Editing a nanobody against a Micromonospora STAS domain protein

The target, a STAS domain-containing protein from Micromonospora: MSGLSITSVIRSTGVVVLVLRGSVGHADLAGFRDVLSDTLRARRPGRLEVDFAGVLDVDPAAAGPLAAAICAASSAATLVTVAHAPTVVGRELRLHGGGGLLV

The starting binder, a nanobody: QVQLVESGGALVQPGGSLRLSCAASGFTSPPLFSRWYRQAPGKEREWVAGMNSIISKISYEDSVKGRFTISRDDARNTVYLQMNSLKPEDTAVYYCNVFRDEDYWGQGTQVTVSS

Modelled complex:
């Protein structure tokens, strides 16, 4: 039973935004990685933003793997950024070397 | 006011070399994410090379690996593309792209590889 909902939108600038809503637990990680991978493959955007504004809660145990997935998806061709990061996600991004991806 | 100005495009023989420059002005610090794109007549713009200093990654499109090198001079606030062993299929307008708070693009510089 997943508490996470993900929808994608494209801004007028061409930025693809993954809008996350609800809660993120360990069970949501596989689905998140799949949506991220599928979106990058289908759109090949110059930038993809993961927007946490609608996320109410992140299980601390999920924050590390979540941050790792975001860092792994960012590349020299596509910049993956994070908006409205919960504190635990921001901390994990910095630990993974991805602090500069926070907007 | 932010500006990107590409230079260095020229007509060269196959096997020749060129160095493209992308001079950035209006930034208070060097951009940490920069890319080169190219567009041949009648084709879509394609990514050529990128430098993502945030995650310490540099990569290239497969057809230019080993021949092209992206680099940066922070003191001059300039991004470079060193192009060696040029081929006729490298003929295109080359564009610099930089991201900070938004995407910035240069006007492009023409590279023509012809005997």
């Amino acid at each position: 039973m997943s508490g996470l909902s993900i929808t994608s939108v494209i801004r007028s600038t061409g930025v693809v935004v993954l809008v996350l809503r609800g809660s993120v637990g360990h069970a949501d990680l596989a689905g998140f990685r799949d949506v991220l991978s599928d979106t990058l493959r289908a759109r090949r955007p110059g930038r993809l933003e993961v927007d946490f504004a609608g996320v109410l809660d992140v299980d601390p145990a999920a924050a590390g793997p979540l941050a790792a997935a975001i860092c792994a998806a960012s590349s020299a061709a596509t910049l993956v950024t994070v908006a409205h990061a919960p504190t635990v996600v921001g901390r994990e991004l910095r630990l993974h070397g991805g602090g500069g991806l926070l907007v | 006011q932010v500006q990107l100005v590409e230079s260095g495009g020229a007509l060269v023989q196959p096997g020749g070399s060129l160095r493209l420059s992308c001079a950035a002005s209006g930034f208070t610090s060097p951009p940490l994410f920069s890319r080169w794109y190219r567009q041949a007549p009648g084709k879509e713009r394609e990514w050529v090379a990128g430098m993502n200093s945030i995650i310490s990654k540099i990569s290239y499109e497969d057809s230019v690996k080993g021949r092209f090198t992206i680099s940066r001079d922070d003191a001059r606030n300039t991004v470079y593309l060193q192009m060696n062993s040029l081929k006729p299929e490298d003929t295109a307008v080359y564009y610099c792209n930089v991201f900070r708070d938004e995407d910035y693009w240069g006007q492009g510089t023409q590279v023509t590889v012809s005997s």

The site centers on the target's S74–A77 loop, with G46, the strand residues R47 and L79, and the helical G100 and L101 nearby. The nanobody meets it with all three CDRs and its framework W47. Numbering runs sequentially along each chain rather than following an antibody scheme.

All structures and binding effects here are computed, not observed. Each variant is compared with the parent sequence, the best design up to that point, and edits are always to the binder.

1. The first variant pairs F33→V in CDR1 with K57→L in CDR2. F33 rests on target A76 and L79, and K57 hydrogen-bonds to the backbone of target S74. The predicted call: much worse. No reliable bound arrangement emerges. Valine may be too short for the hydrophobic patch, and leucine's side chain cannot hydrogen-bond, but the effects cannot be separated.

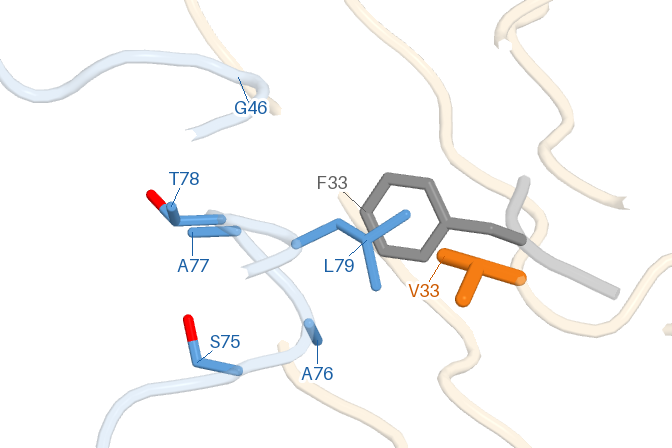
F33→V near target A76 and L79, with the old side chain gray, the new one orange and target residues blue. These views use one predicted model apiece and draw its polar contacts as dashes; only those that persist from model to model count as bonds in the text.

2. Next come G50→W, I54→T, K57→F and F99→Y. G50 grazes target A76, I54 lies against target G100 and L101, K57 bonds to the target's S74 backbone, and F99, in CDR3, covers target R47 and L79. The computed verdict is strongly destabilizing for binding. The binder's placement becomes uncertain, with added bulk and new hydroxyls both plausible causes.

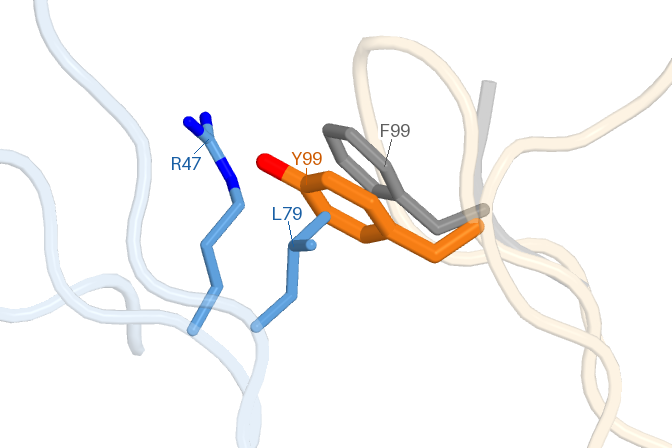
F99→Y beside target R47 and L79, with the variant laid onto the parent's pose.

3. This variant combines F33→H, R35→Y, I55→V and S59→A. F33 sits on target A76 and L79, R35 hydrogen-bonds to the backbone of target G46 and A77, I55 leans on target S74 and S75, and S59 skims target A76 and A77. In the model, the set seems to hurt binding badly. No clear pose remains. Tyrosine probably cannot reproduce arginine's bonds, though any of the edits could contribute.

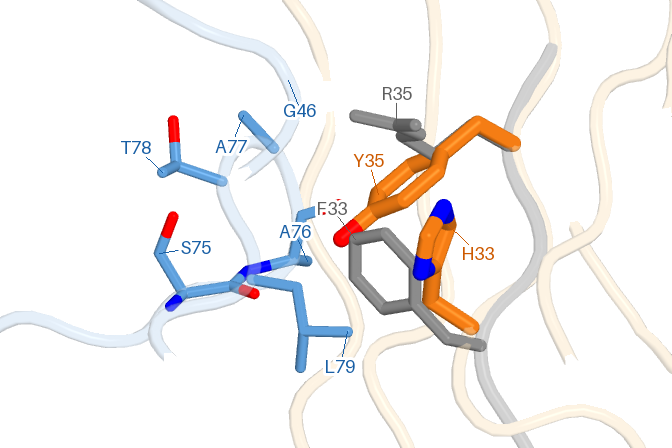
R35→Y and F33→H near target G46, A77 and L79, overlaid on the parent's pose.

4. R35→E reverses the charge on the residue bonded to target G46 and A77, while I55→L reshapes the one against target S74 and S75. With both present, the binder's hold is predicted to loosen sharply. Its position is unresolved. Backbone carbonyls need hydrogen-bond donors and glutamate's carboxylate offers none, which makes it a reasonable suspect.

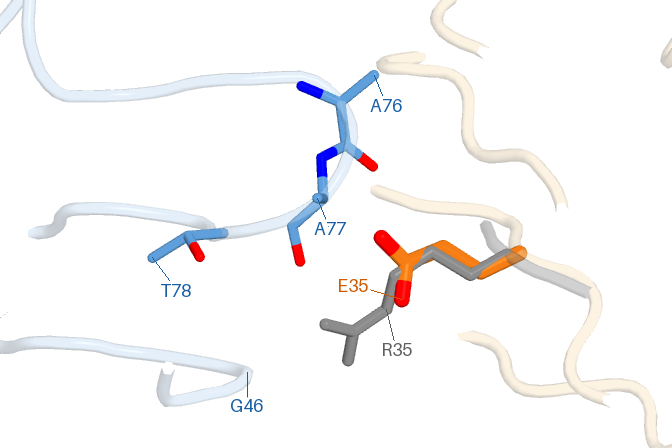
R35→E near target G46 and A77, superimposed on the parent's pose.

5. Here I54→L alters the contact with target G100 and L101, and F99→Y adds a hydroxyl to the ring on target R47 and L79. This form of the binder is expected to grip far less tightly. It has no dependable docking position. Both edits are conservative, which suggests that at least one of these spots is sensitive to fine details of shape or polarity.

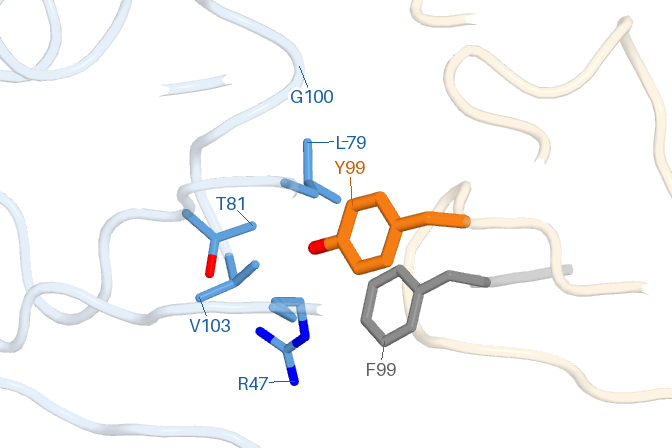
F99→Y among target R47, L79, T81 and V103.

6. G50→P and N52→R both fall in CDR2. G50 only brushes target A76, while N52 nestles against target S75 and hydrogen-bonds to its backbone. The call from the prediction: far worse. The complex is left ill defined. Proline could distort the binder's backbone, and arginine may be too long for asparagine's close-range bond.

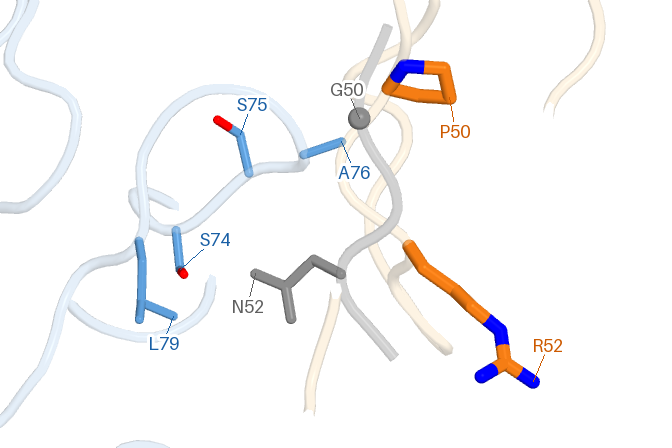
N52→R and G50→P near target S75 and A76, placed on the parent's pose.

7. I55→T is made alone, at a residue resting on target S74 and S75. The modelled verdict is heavily destabilizing for binding, and no convincing complex forms. Threonine keeps isoleucine's branching but is smaller and more polar. Position 55 therefore seems to need nonpolar surface, even next to serines.

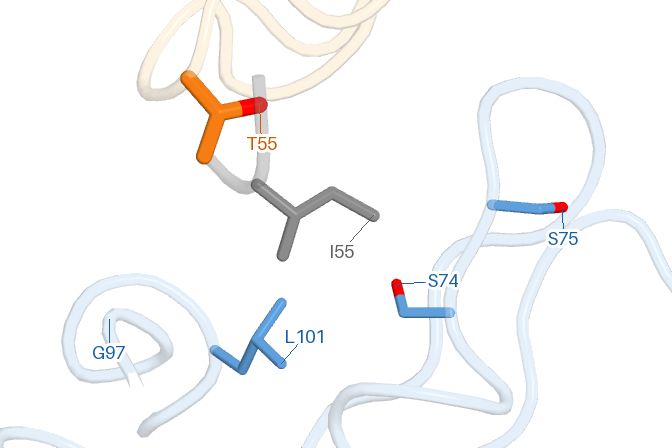
I55→T near target S74, S75 and L101, set onto the parent's pose.

8. The single edit I54→Q replaces the side chain lying on target G100 and L101. By computation, it seems to hurt binding severely. The binder no longer settles in one place. A glycine leaves the helix surface open and the neighboring leucine is greasy, so a polar amide is probably a poor cover for this patch.

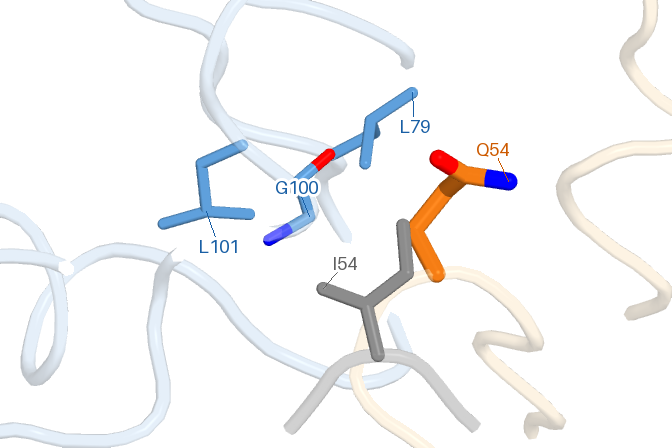
I54→Q beside target G100 and L101.

9. CDR2 takes G50→M, N52→M, I54→T and K57→E together. On the target, G50 skims A76, N52 and K57 bond to the backbone of S75 and S74 respectively, and I54 meets G100 and L101. Given these edits, the predicted hold weakens greatly. No trustworthy pose is found. Hydrogen-bond donors and hydrophobic surface are removed at once, so no single cause stands out.

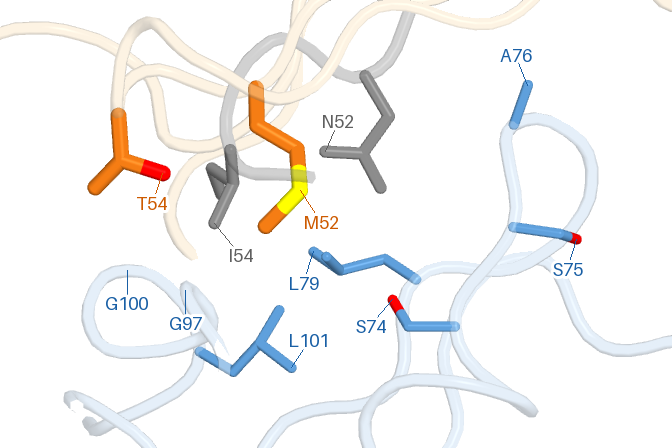
N52→M and I54→T near target S75, G100 and L101.

10. G50→W now appears by itself, where glycine makes only glancing contact with target A76. The tryptophan form is predicted to grip much less tightly, with no well-defined bound position. The glycine may matter for the room it leaves, since a large ring here could crowd the target loop or the binder's own side chains.

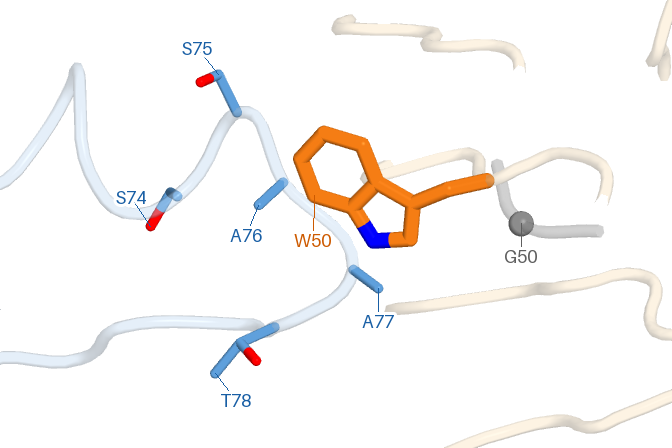
G50→W beside the target loop from S74 to T78.

11. This variant joins S59→A to F99→W. S59 lightly touches target A76 and A77, and F99 lies over target R47 and L79. The predicted call: better. W99 keeps those contacts and extends to target T81 and V103, while A59 just grazes target A76. Binder K57 also gains a hydrogen bond to the backbone of target A72. The broader ring plausibly covers more of the strand surface, though neither edit is tested alone. Both pass into the parent sequence.

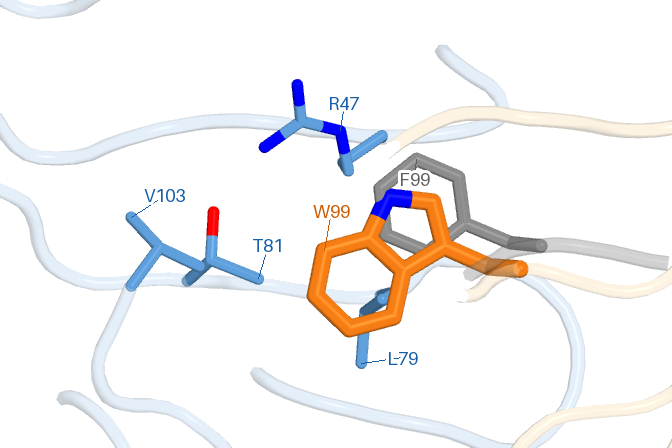
F99→W with target R47, L79, T81 and V103.

12. F33→L and I54→L accompany the reversals A59→S and W99→F. On the target, F33 contacts A76 and L79, I54 contacts G100 and L101, A59 brushes A76, and W99 spans R47, L79, T81 and V103. The computed verdict is sharply destabilizing for binding, and the pose becomes unreliable. The starting design docks with S59 and F99, so one or both leucines probably fit poorly.

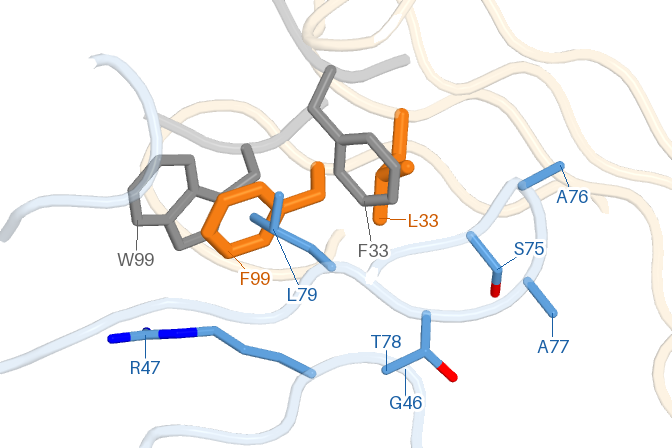
F33→L and W99→F near target R47, A76 and L79.

13. F33→L, A59→S and W99→F return, this time with L32→F. L32 has no consistent partner on the target, while the others touch target A76 and the surface around L79 as before. The combination seems to hurt modelled binding greatly. No clear placement results. Leucine at 33 is again a suspect, although a ring at 32 could also disturb CDR1.

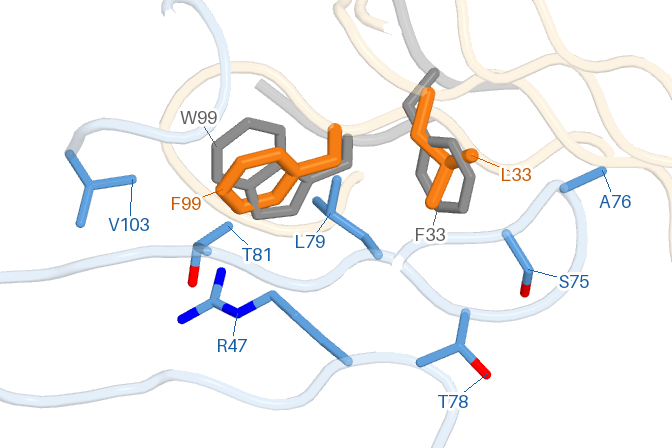
F33→L and W99→F near target A76, L79 and V103.

14. The edits are F33→R, N52→I, I58→Q and A59→G. F33 rests on target A76 and L79, N52 by now bonds to target S74 as well as the S75 backbone, and I58 and A59 skim target A76. With these in place, the hold is expected to slacken drastically. The binder's location is uncertain. Putting charge on a nonpolar patch and removing asparagine's bonds could each be costly.

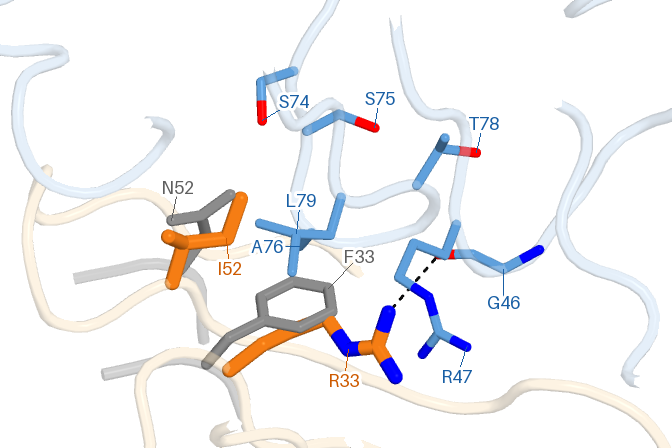
F33→R and N52→I near target S74, S75, A76 and L79.

15. F33→N alone changes the side chain on target A76 and L79. The asparagine form grips far less tightly in the prediction and finds no definite pose. A short polar amide likely cannot replace the hydrophobic contact with alanine and leucine.

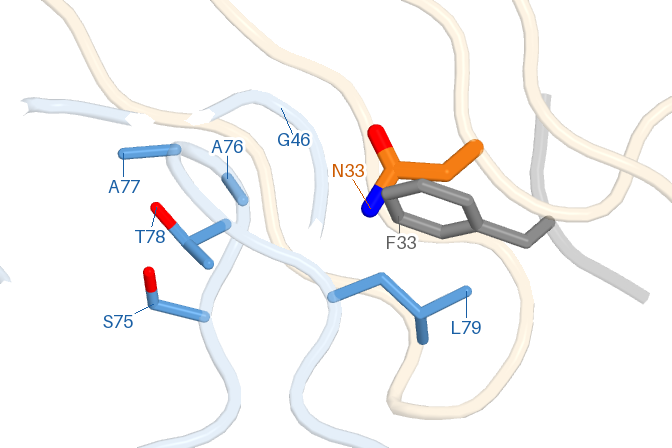
F33→N near target A76 and L79.

16. R35→G removes the side chain that lies against target G46 and A77 and bonds to their backbone. The modelled call: much worse. No credible docking remains. With nothing else changed, this suggests that arginine's reach and hydrogen bonds help fix the binder in place, consistent with the tyrosine and glutamate variants.

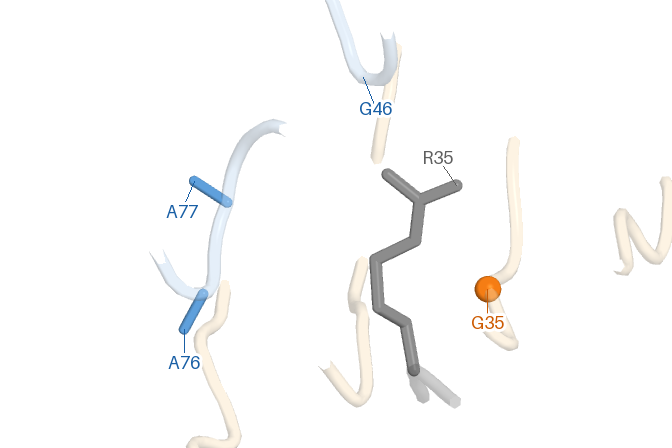
R35→G near target G46, A76 and A77.

17. This variant brings F33→M, M51→R, I55→M and K57→V. On the target, F33 covers A76 and L79, M51 grazes A76, I55 rests on S74 and S75, and K57 bonds to the backbone of A72 and S74. The predicted verdict is stabilizing for binding. M33 keeps its predecessor's contacts and adds target A77, while M55 shifts to target C71 and L101. V57 trades the hydrogen bonds for contact with target S75 and A76, R51 stays peripheral, and binder N52 regains close contact with target S75. Long, flexible methionines may fit where the shorter valine and leucine do not, but no edit can be credited individually. All four join the parent sequence.

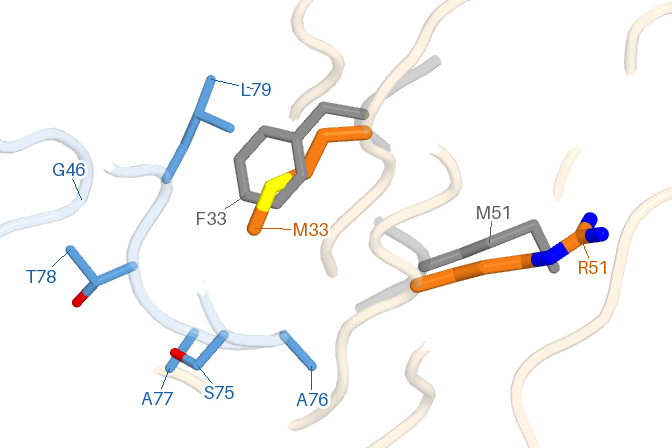
F33→M and M51→R near target A76, A77 and L79.

18. Next are L32→H, M33→V, N52→G and I58→M. L32 brushes target G100, M33 lies on target A76, A77 and L79, N52 bonds to target S74 and S75, and I58 skims target A76. In the calculation, these seem to hurt binding a great deal. The pose is no longer well determined. Shortening residue 33 and removing N52's side chain are the likeliest causes, since both make substantial contacts.

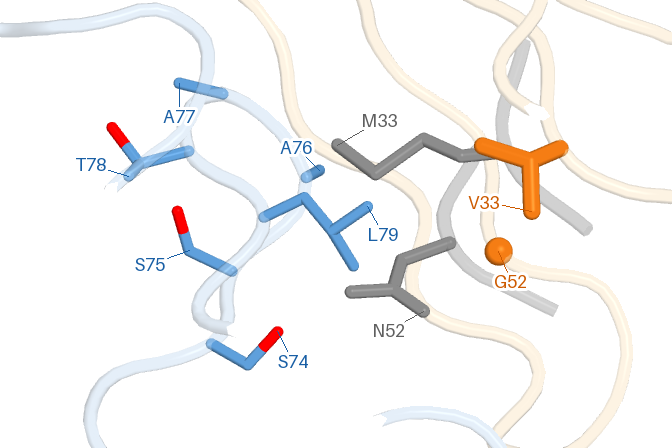
M33→V and N52→G near target S74, S75, A76 and L79, laid onto the parent's pose.

19. A59→D puts a negative charge on a residue that only grazes target A76. Provided it is present, the binder's hold is predicted to tighten. D59 still makes just that glancing contact, and binder M33 loses its contact with target A77, so the contacts do not explain the gain. The edit is kept.

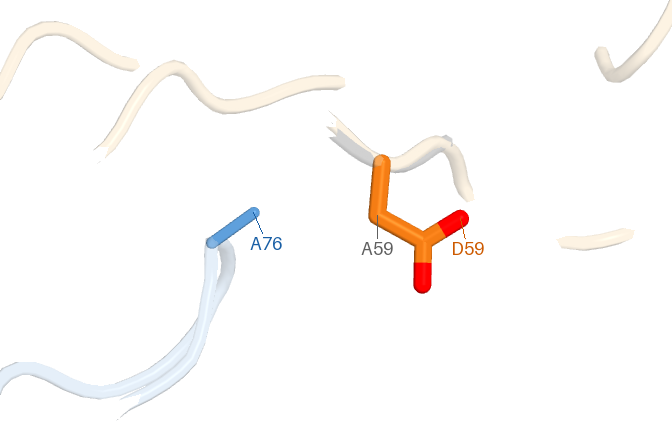
A59→D beside target A76.

The best design overall is variant 19: QVQLVESGGALVQPGGSLRLSCAASGFTSPPLMSRWYRQAPGKEREWVAGRNSIMSVIDYEDSVKGRFTISRDDARNTVYLQMNSLKPEDTAVYYCNVWRDEDYWGQGTQVTVSS

It differs from the start by F33→M, M51→R, I55→M, K57→V, S59→D and F99→W. It is predicted to bind far better than the starting nanobody, with a confidently modelled interface.

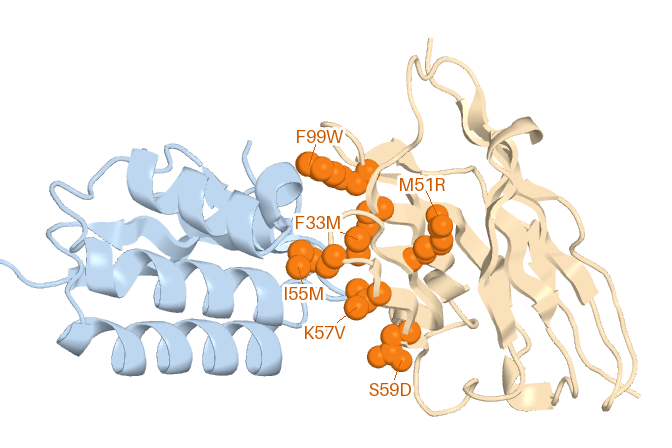
The final complex, with the target pale blue, the binder pale orange and side chains that differ from the start as orange spheres.

For this target, the predictions favor a binder that hydrogen-bonds to exposed loop backbone and covers the nearby nonpolar patches. Binder R35 supplies a long donor for target G46 and A77, and N52 a compact amide for target S74 and S75. The unedited framework W47 lies on target A76 and A77 and, in the final design, bonds to the A76 backbone.

Around those bonds, the favored side chains are hydrophobic. Methionine or phenylalanine at binder position 33 suits target A76 and L79, isoleucine at 54 suits target G100 and L101, and methionine at 55 reaches target C71 and L101. Tryptophan at 99 spreads across target R47, L79, T81 and V103. Support for the methionines and W99 comes only from combined edits. Aspartate is favored over alanine at 59, for reasons that remain unclear.

The predictions argue against small polar or amide replacements at 33, 54 and 55, against removing R35's side chain, and against bulk at G50. Every variant that replaces N52 also fares poorly, though always alongside other edits. Even swaps to leucine deserve caution, because hydrophobicity seems to count here only when the shape fits too.